# Antibody Fv variants against the peptide chaperone PqqD

The surface covered by this antibody Fv combines a strand and its adjoining loops with helices that carry both hydrophobic and charged side chains. It belongs to the pyrroloquinoline quinone biosynthesis peptide chaperone PqqD from Actinomycetes.

Target sequence: MTRPVLRRGVRLTYDRTRKTHVLLFPEGVLVPNPTAAAVLDLCDGASTVDDIAASLRKRYTGVQVGEVRDVLKRLTERRVVEWT

Starting design: VH: QITLKESGPTLVKPTQTLTLTCTVSGFSLEYSSINWIRQPPGKALEWLGVISDSGKTYYNAAFMSRLTITKDNSKNQVVLTMNNMDPVDTATYYCARQDQLLNLKAFDYWGQGTLVTVSS VL: DIQMTQSPSSLSASVGDRVTITCKASQDISDDLAWYQQKPGKAPKLLIYDASNRDTGVPDRFSGSGYGTDFTFTISSLQPEDIATYFCQQSNSYPWTFGQGTKLEIK

Computed backbone of the complex, before any changes:
């Protein structure tokens, strides 16, 4: 229960028409902001929240694990993310 | 658990200034826009304005210069100020969340609302 | 401002009935339309966003369709707990505007 992954049936893909990443659901489509997209890209079912925060720190300054956890909590609330 | 709650006076006299506070819990204002919407008794909902996650504001022109929305991220509060109240401004006032992480163009959580009556 | 016109303003239906409510925009709003449910004495609840997408946890008997100016909200099999006022809202341009609402009652 510590490793986030995209919910079954949800895909993150690049939409060339919108020129951005989109989340495709059975229920519909949502467009994540850059923060959500960056976190979601690291949701591989094999990384913990701490691992994701560490990976993000390689590209961004000031990444706090609490902020990553909050983003993942919101994505879980929206049924985008589930946990292994 | 995500909640929004409106607080402030329920009775205001004409010409007075209304100040309502929306207190949020269970989410960060840094990733959400907070909208103010009102519903006069028996009438349609009216969108008043929004303060974005970045702090930028947009107002319904119908309320011209009477309306100010501010926020304090550290207190989890968004404040609506509306000057020069009139009896036609009697309504239930709501604050509502717009999720900016997923660019939602709708209000996924609403406060319970507070009835504000404007009368002499 | 974009005017949102709902029809009907009220209706009565029996449990199990198919219920349809329409919303018409005064100009093209693409799919930038949401549907809300408001039960008596309660806060509004988001049901449908972007014209046809159900919000998380919304039962599949609720659906929406439309694009441009003409939008439809449907309850496929009315349940007793669906007594509420339903309203649409456009998010294509500021000010965001709402339909006047449709009051749904059970016979």
């Amino acid at each position: 229960m510590t490793r986030p992954v995209l919910r079954r049936g949800v895909r993150l893909t690049y939409d060339r028409t919108r020129k951005t990443h989109v989340l495709l659901f059975p229920e519909g489509v949502l467009v994540p902001n850059p923060t959500a997209a960056a976190v979601l890209d690291l949701c591989d079912g094999a990384s913990t929240v701490d691992d994701i925060a560490a990976s993000l720190r390689k590209r961004y300054t000031g990444v706090q694990v609490g902020e990553v956890r909050d983003v993942l909590k919101r994505l879980t609330e929206r049924r985008v993310v589930e946990w292994t | 658990q995500i909640t929004l709650k409106e607080s402030g006076p329920t009775l205001v006299k004409p010409t007075q200034t209304l100040t309502l506070t929306c207190t949020v819990s269970g989410f960060s204002l840094e990733y959400s826009s907070i909208n103010w919407i009102r519903q006069p008794p028996g009438k349609a909902l009216e969108w008043l304005g929004v303060i974005s996650d970045s702090g930028k504001t947009y107002y319904n022109a119908a309320f011209m210069s009477r309306l100010t929305i501010t926020k304090d991220n550290s207190k989890n509060q968004v404040v609506l100020t509306m000057n020069n109240m009139d009896p036609v401004d009697t309504a239930t006032y709501y604050c509502a969340r717009q999720d900016q992480l997923l660019n939602l163009k709708a209000f996924d959580y609403w406060g319970q609302g507070t009835l504000v009556t404007v009368s002499s | 401002d974009i005017q949102m016109t709902q029809s009907p303003s009220s209706l009565s239906a029996s449990v199990g009935d198919r219920v349809t409510i329409t919303c018409k925009a005064s100009q093209d709003i693409s799919d930038d339309l949401a549907w809300y449910q408001q039960k008596p004495g309660k806060a509004p609840k988001l049901l449908i966003y972007d014209a046809s997408n159900r919000d998380t946890g919304v039962p599949d008997r609720f659906s929406g369709s439309g694009y441009g100016t003409d939008f439809t909200f449907t309850i496929s099999s009315l349940q007793p707990e669906d007594i509420a006022t339903y309203f649409c809202q456009q998010s294509n341009s500021y000010p965001w505007t709402f339909g006047q609402g449709t009051k749904l009652e059970i016979k």

All structures and changes in binding described here are computed, not measured. Residues are numbered sequentially along each chain, without an antibody numbering scheme. Each variant is built on and compared with the reference, meaning the best design so far.

## 1. Heavy-chain Y31D

Heavy-chain Y31 lies in CDR-H1, and its contacts are unknown because the starting design cannot be placed reliably on the target. Carrying Y31D, the binder forms a predicted interaction that is weaker than that of the reference. Its placement is also uncertain, so contacts offer no explanation. The starting design remains the reference.

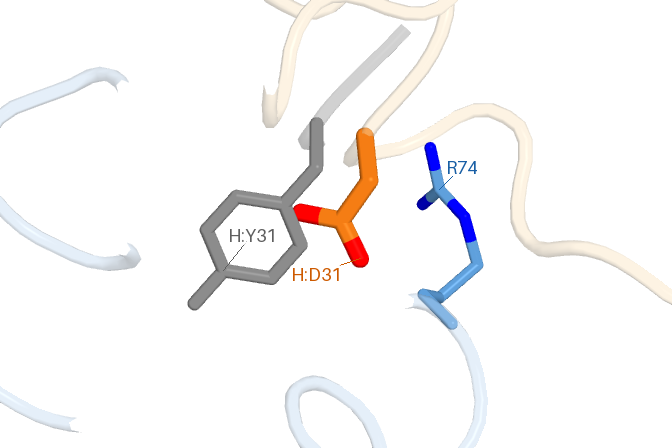
Heavy-chain Y31D with target R74, showing the old side chain in gray, the new one in orange and the target in blue. Here and below, any dashes link polar atoms that lie close in one sampled model; the discussion ignores those that don't recur across predictions.

## 2. Light-chain N53S

Light-chain N53, in CDR-L2, likewise has no assignable contacts. The predicted effect of N53S on binding, judged against the reference, is a large improvement. The complex now has a well-defined pose, with light-chain S53 resting against target G28 and hydrogen bonding to the backbone of target V29. A small hydroxyl side chain probably suits this close approach to the strand. This variant becomes the reference.

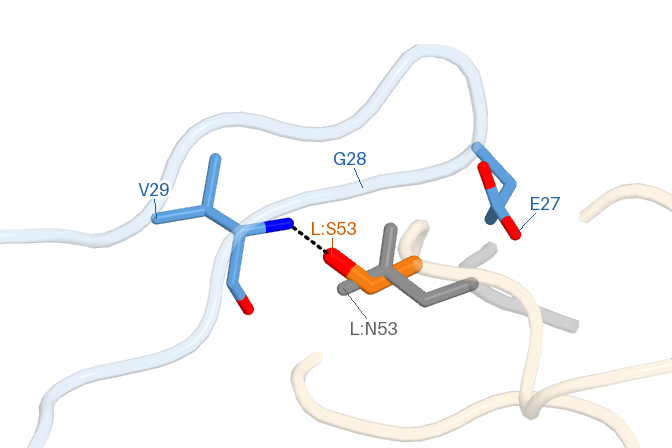
Light-chain N53S with target E27, G28 and V29.

## 3. Heavy-chain N103Q and light-chain D55E

Heavy-chain N103 (CDR-H3) hydrogen bonds to the backbone of target V31, and light-chain D55 (CDR-L2) forms a salt bridge with target R78. With N103Q and D55E in place, the reference is expected to be outperformed as a binder.

The glutamine bonds to the backbones of target V31 and P32 and lies against both, as well as target N33. The glutamate keeps the salt bridge. Elsewhere, heavy-chain D99 no longer sits near the like-charged target E77, and light-chain Y49 loses a hydrogen bond to target V29. Glutamine's longer reach may help, but neither replacement is tested alone. Both are carried forward.

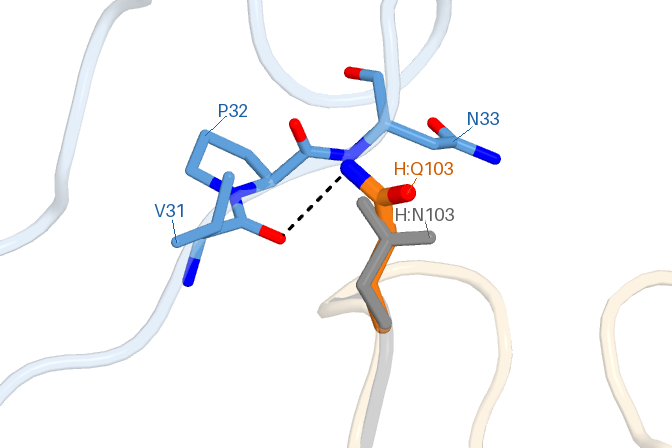
Heavy-chain N103Q with target V31, P32 and N33.

## 4. Heavy-chain Y31T

In the reference, heavy-chain Y31 lies across target T35 and V71, with a backbone hydrogen bond to target R74. In the event of Y31T, affinity is predicted to decrease. Threonine hydrogen bonds to target R74, which heavy-chain F27 now also contacts, but it seems too short to replace the ring's packing. Tyrosine stays.

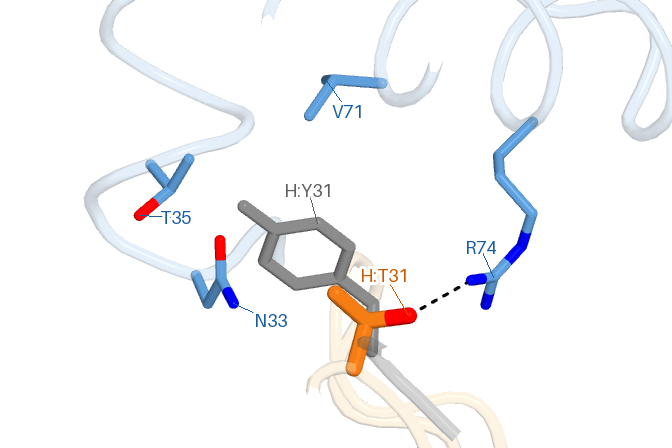
Heavy-chain Y31T with target N33, T35, V71 and R74.

## 5. Heavy-chain Q103Y and light-chain S53T

Heavy-chain Q103 bonds to the target backbone at V31 and P32, and light-chain S53 does so at target V29 while touching target G28. When Q103Y and S53T are applied, modelled contact with the target weakens.

The tyrosine keeps glutamine's packing without its hydrogen bonds, and the threonine trades serine's contacts for a bond to the backbone of target E27. Either change could be responsible, and neither is kept.

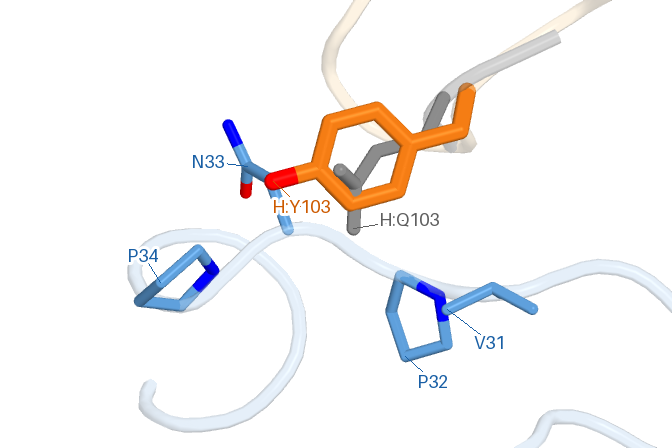
Heavy-chain Q103Y with target V31, P32, N33 and P34.

## 6. Light-chain S53H

Histidine replaces the light-chain serine that sits against target G28 and bonds to target V29. Assessed for binding, the S53H variant is predicted to hold the target less strongly than the reference. The ring touches both target residues but lacks the backbone hydrogen bond, suggesting that added bulk cannot substitute for it. Serine stays.

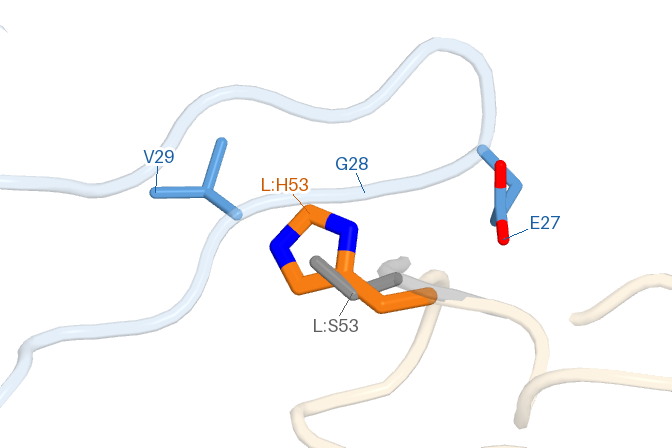
Light-chain S53H with target E27, G28 and V29.

## 7. Heavy-chain Y31M

A flexible methionine replaces the heavy-chain ring that covers target T35 and V71. Carrying Y31M, the binder forms a weaker computed interaction than the reference does.

Methionine reaches target D70 and V71 but leaves target T35. Heavy-chain D99 gains a salt bridge to target R78, while heavy-chain L101 loses contact with target L75. Hydrophobic character alone appears insufficient here, and the reference is unchanged.

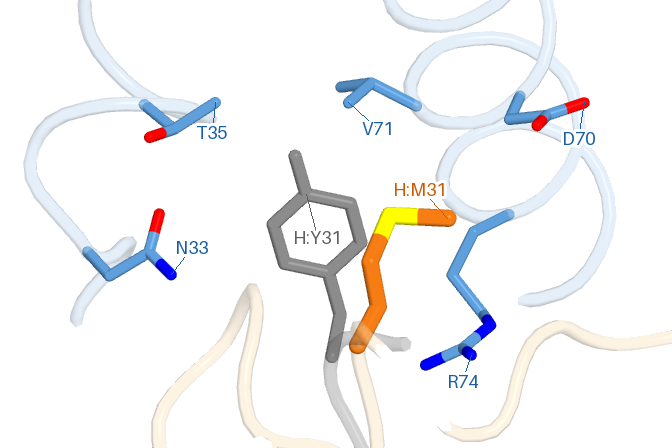
Heavy-chain Y31M with target T35, D70, V71 and R74.

## 8. Heavy-chain L101V and light-chain R54V

Heavy-chain L101 (CDR-H3) nestles among target A36, V71, R74 and L75 and bonds backbone to backbone with target N33. Light-chain R54 (CDR-L2) touches target E27 and pairs with its backbone. The predicted effect of L101V with R54V, judged against the reference, is a large reduction in binding.

The backbone bonds survive, but heavy-chain V101 falls short of target A36 and V71, and heavy-chain Y31 also loses target V71. An underfilled hydrophobic patch is a plausible cause, although removing the arginine may contribute. Both replacements are dropped.

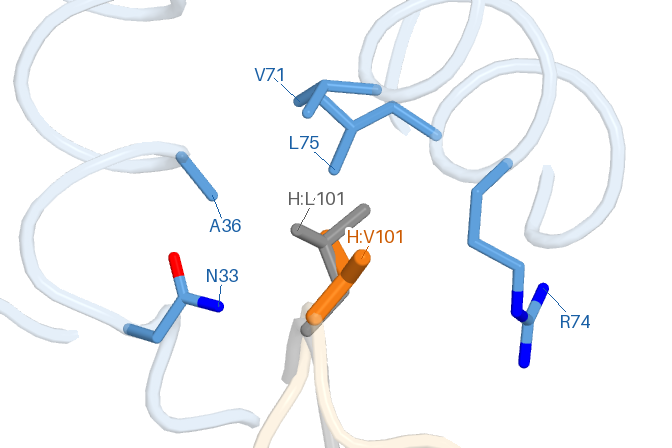
Heavy-chain L101V with target N33, A36, V71, R74 and L75.

## 9. Heavy-chain Q103G

Glycine removes the heavy-chain side chain that lies along target V31, P32 and N33. If Q103G goes ahead, the reference is predicted to be by far the better binder. The variant has no dependable pose, so lost hydrogen bonds and a more flexible CDR-H3 are only possible explanations. Glutamine stays.

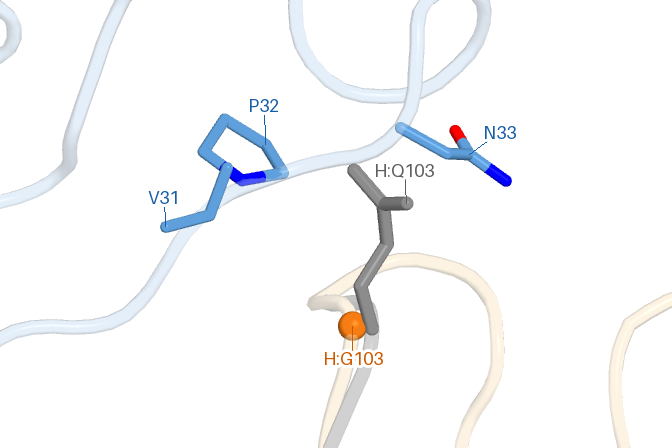
Heavy-chain Q103G with target V31, P32 and N33.

## 10. Heavy-chain Q103F and D108E

Within CDR-H3, heavy-chain Q103 bonds to the target backbone and heavy-chain D108 forms a salt bridge with target R78. In the event of Q103F with D108E, predicted affinity falls sharply. This complex cannot be modelled with confidence. A phenylalanine side chain cannot make glutamine's hydrogen bonds, but its effect is inseparable from that of the longer acid. Neither replacement is kept.

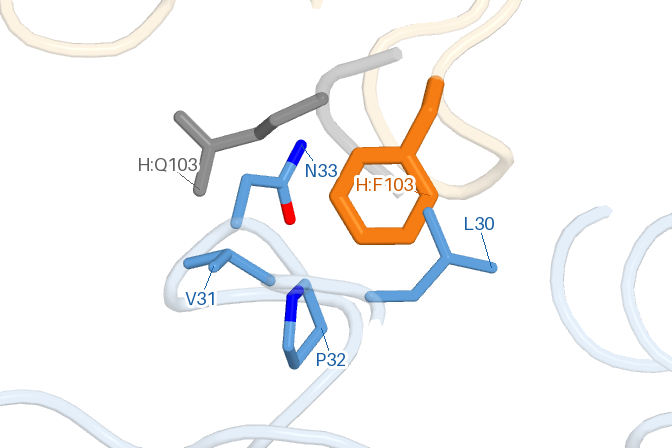
Heavy-chain Q103F with target L30, V31, P32 and N33.

## 11. Heavy-chain F27E and L101Y

Heavy-chain F27 (CDR-H1) only grazes target R74, while heavy-chain L101 fills the patch around target A36, V71 and L75. When F27E and L101Y are applied, contact with the target is expected to weaken greatly.

The new glutamate forms a salt bridge with target R74, and heavy-chain G26 gains a backbone hydrogen bond to target K73. The tyrosine bonds to target E67 and touches target T35, but leaves target A36 and L75. Heavy-chain Y31 again loses target V71. The added polar contacts may not compensate for disturbed packing, though the replacements are not tested separately. Both are discarded.

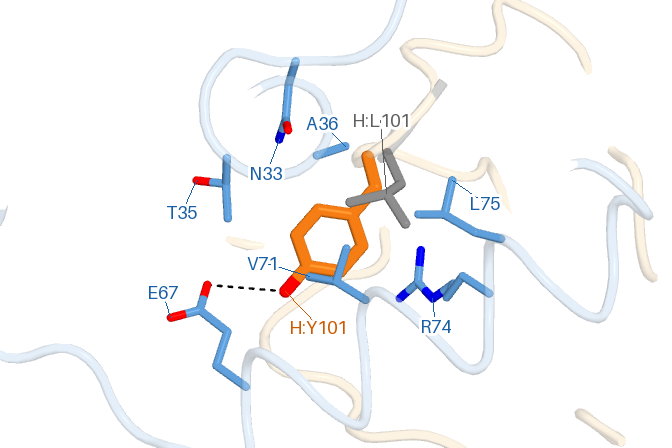
Heavy-chain L101Y with target T35, A36, E67, V71, R74 and L75.

## 12. Heavy-chain Q100Y

Heavy-chain Q100, in CDR-H3, makes only glancing contact with target N33. Assessed for binding, the Q100Y variant is predicted to hold the target far less strongly than the reference. It gains a backbone hydrogen bond to target N33, heavy-chain L101 loses target L75, and heavy-chain R97 is no longer near target R78. These shifts do not clearly explain so large a loss. Glutamine stays.

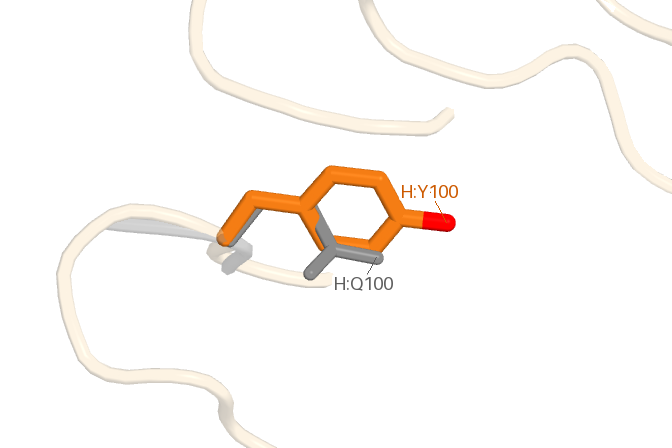
Heavy-chain Q100Y, with no target residue near enough to draw.

## 13. Heavy-chain Y31W

Tryptophan replaces the heavy-chain tyrosine over target T35 and V71. Carrying Y31W, the binder forms a predicted interaction that roughly matches that of the reference. The indole preserves that packing and the backbone bond to target R74, although heavy-chain L101 loses target L75. A large aromatic ring seems to suit this position. With no clear gain, the reference keeps tyrosine.

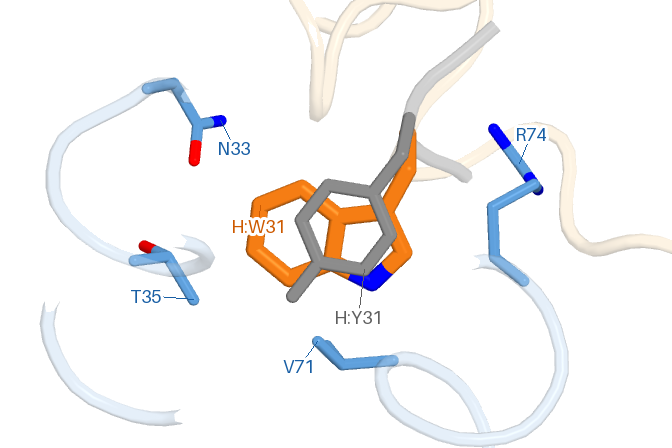
Heavy-chain Y31W with target N33, T35, V71 and R74.

## 14. Heavy-chain Y31F and L102Y

Heavy-chain Y31 covers target T35 and V71, and heavy-chain L102 (CDR-H3) sits among target L30, P32, L75 and R78. The computed effect of Y31F with L102Y, judged against the reference, is a large reduction in binding.

The phenylalanine loses target T35, while the new tyrosine gives up target P32 and reaches target L23 and V80. That bulkier side chain may fit poorly despite its wider reach, but the missing hydroxyl at heavy-chain 31 could also matter. Neither replacement is kept.

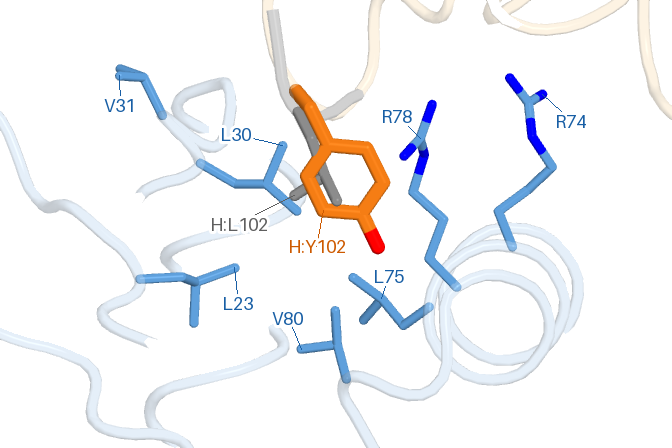
Heavy-chain L102Y with target L23, L30, L75, R78 and V80.

## 15. Heavy-chain E30K

Heavy-chain E30, in CDR-H1, has no persistent target contact, and lysine reverses its charge. If E30K goes ahead, the reference is predicted to be outperformed as a binder. The lysine forms a salt bridge with target E67, so the gain probably comes from complementing this acidic part of the helix. This variant becomes the reference.

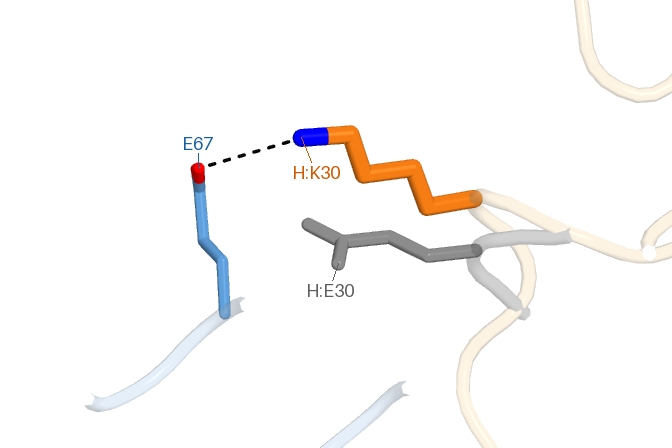
Heavy-chain E30K with target E67.

## 16. Heavy-chain Y58D

Heavy-chain Y58, in CDR-H2, makes no lasting contact with the target. In the event of Y58D, affinity is predicted to increase. The aspartate makes no lasting contact either, and light-chain T56 loses a hydrogen bond to the backbone of target R78, so the contacts leave the gain unexplained. The replacement is kept.

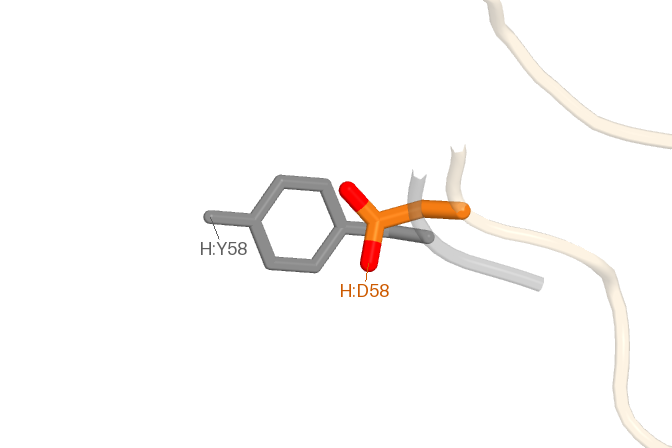
Heavy-chain Y58D, with no target residue near enough to draw.

## The final design and what the target wants

Variant 16 is the best overall, combining heavy-chain E30K, Y58D and N103Q with light-chain N53S and D55E. It has a confidently modelled interface and is predicted to bind far better than the starting design.

Final design: VH: QITLKESGPTLVKPTQTLTLTCTVSGFSLKYSSINWIRQPPGKALEWLGVISDSGKTDYNAAFMSRLTITKDNSKNQVVLTMNNMDPVDTATYYCARQDQLLQLKAFDYWGQGTLVTVSS VL: DIQMTQSPSSLSASVGDRVTITCKASQDISDDLAWYQQKPGKAPKLLIYDASSRETGVPDRFSGSGYGTDFTFTISSLQPEDIATYFCQQSNSYPWTFGQGTKLEIK

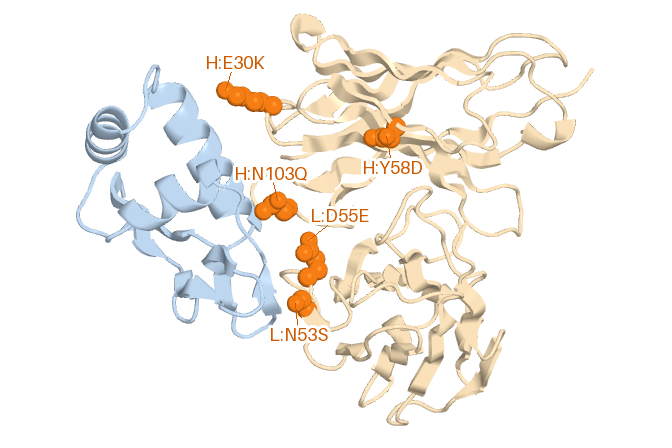
The final complex, with the target in pale blue, the binder in pale orange and side chains that differ from the start as orange spheres.

The predictions favor an interface centered on CDR-H3. Leucines at heavy-chain 101 and 102 cover the hydrophobic surface around target L30, A36, V71 and L75, while glutamine at heavy-chain 103 bonds to the exposed loop backbone. On the flanks, they favor serine at light-chain 53 against the target strand, and tyrosine or tryptophan at heavy-chain 31 over target V71.

The favored charges largely complement the target helix. Heavy-chain K30 and R97 pair with target E67 and E77 respectively, heavy-chain D99 with target R74, and both heavy-chain D108 and light-chain E55 with target R78. Aspartate at heavy-chain 58 is also favored, for no evident structural reason.

The predictions disfavor aspartate, threonine or methionine at heavy-chain 31, asparagine or histidine at light-chain 53, tyrosine at heavy-chain 100 and glycine at heavy-chain 103. Aromatic rings at heavy-chain 101 to 103 and valine at heavy-chain 101 also look unfavorable, although that evidence comes only from paired replacements.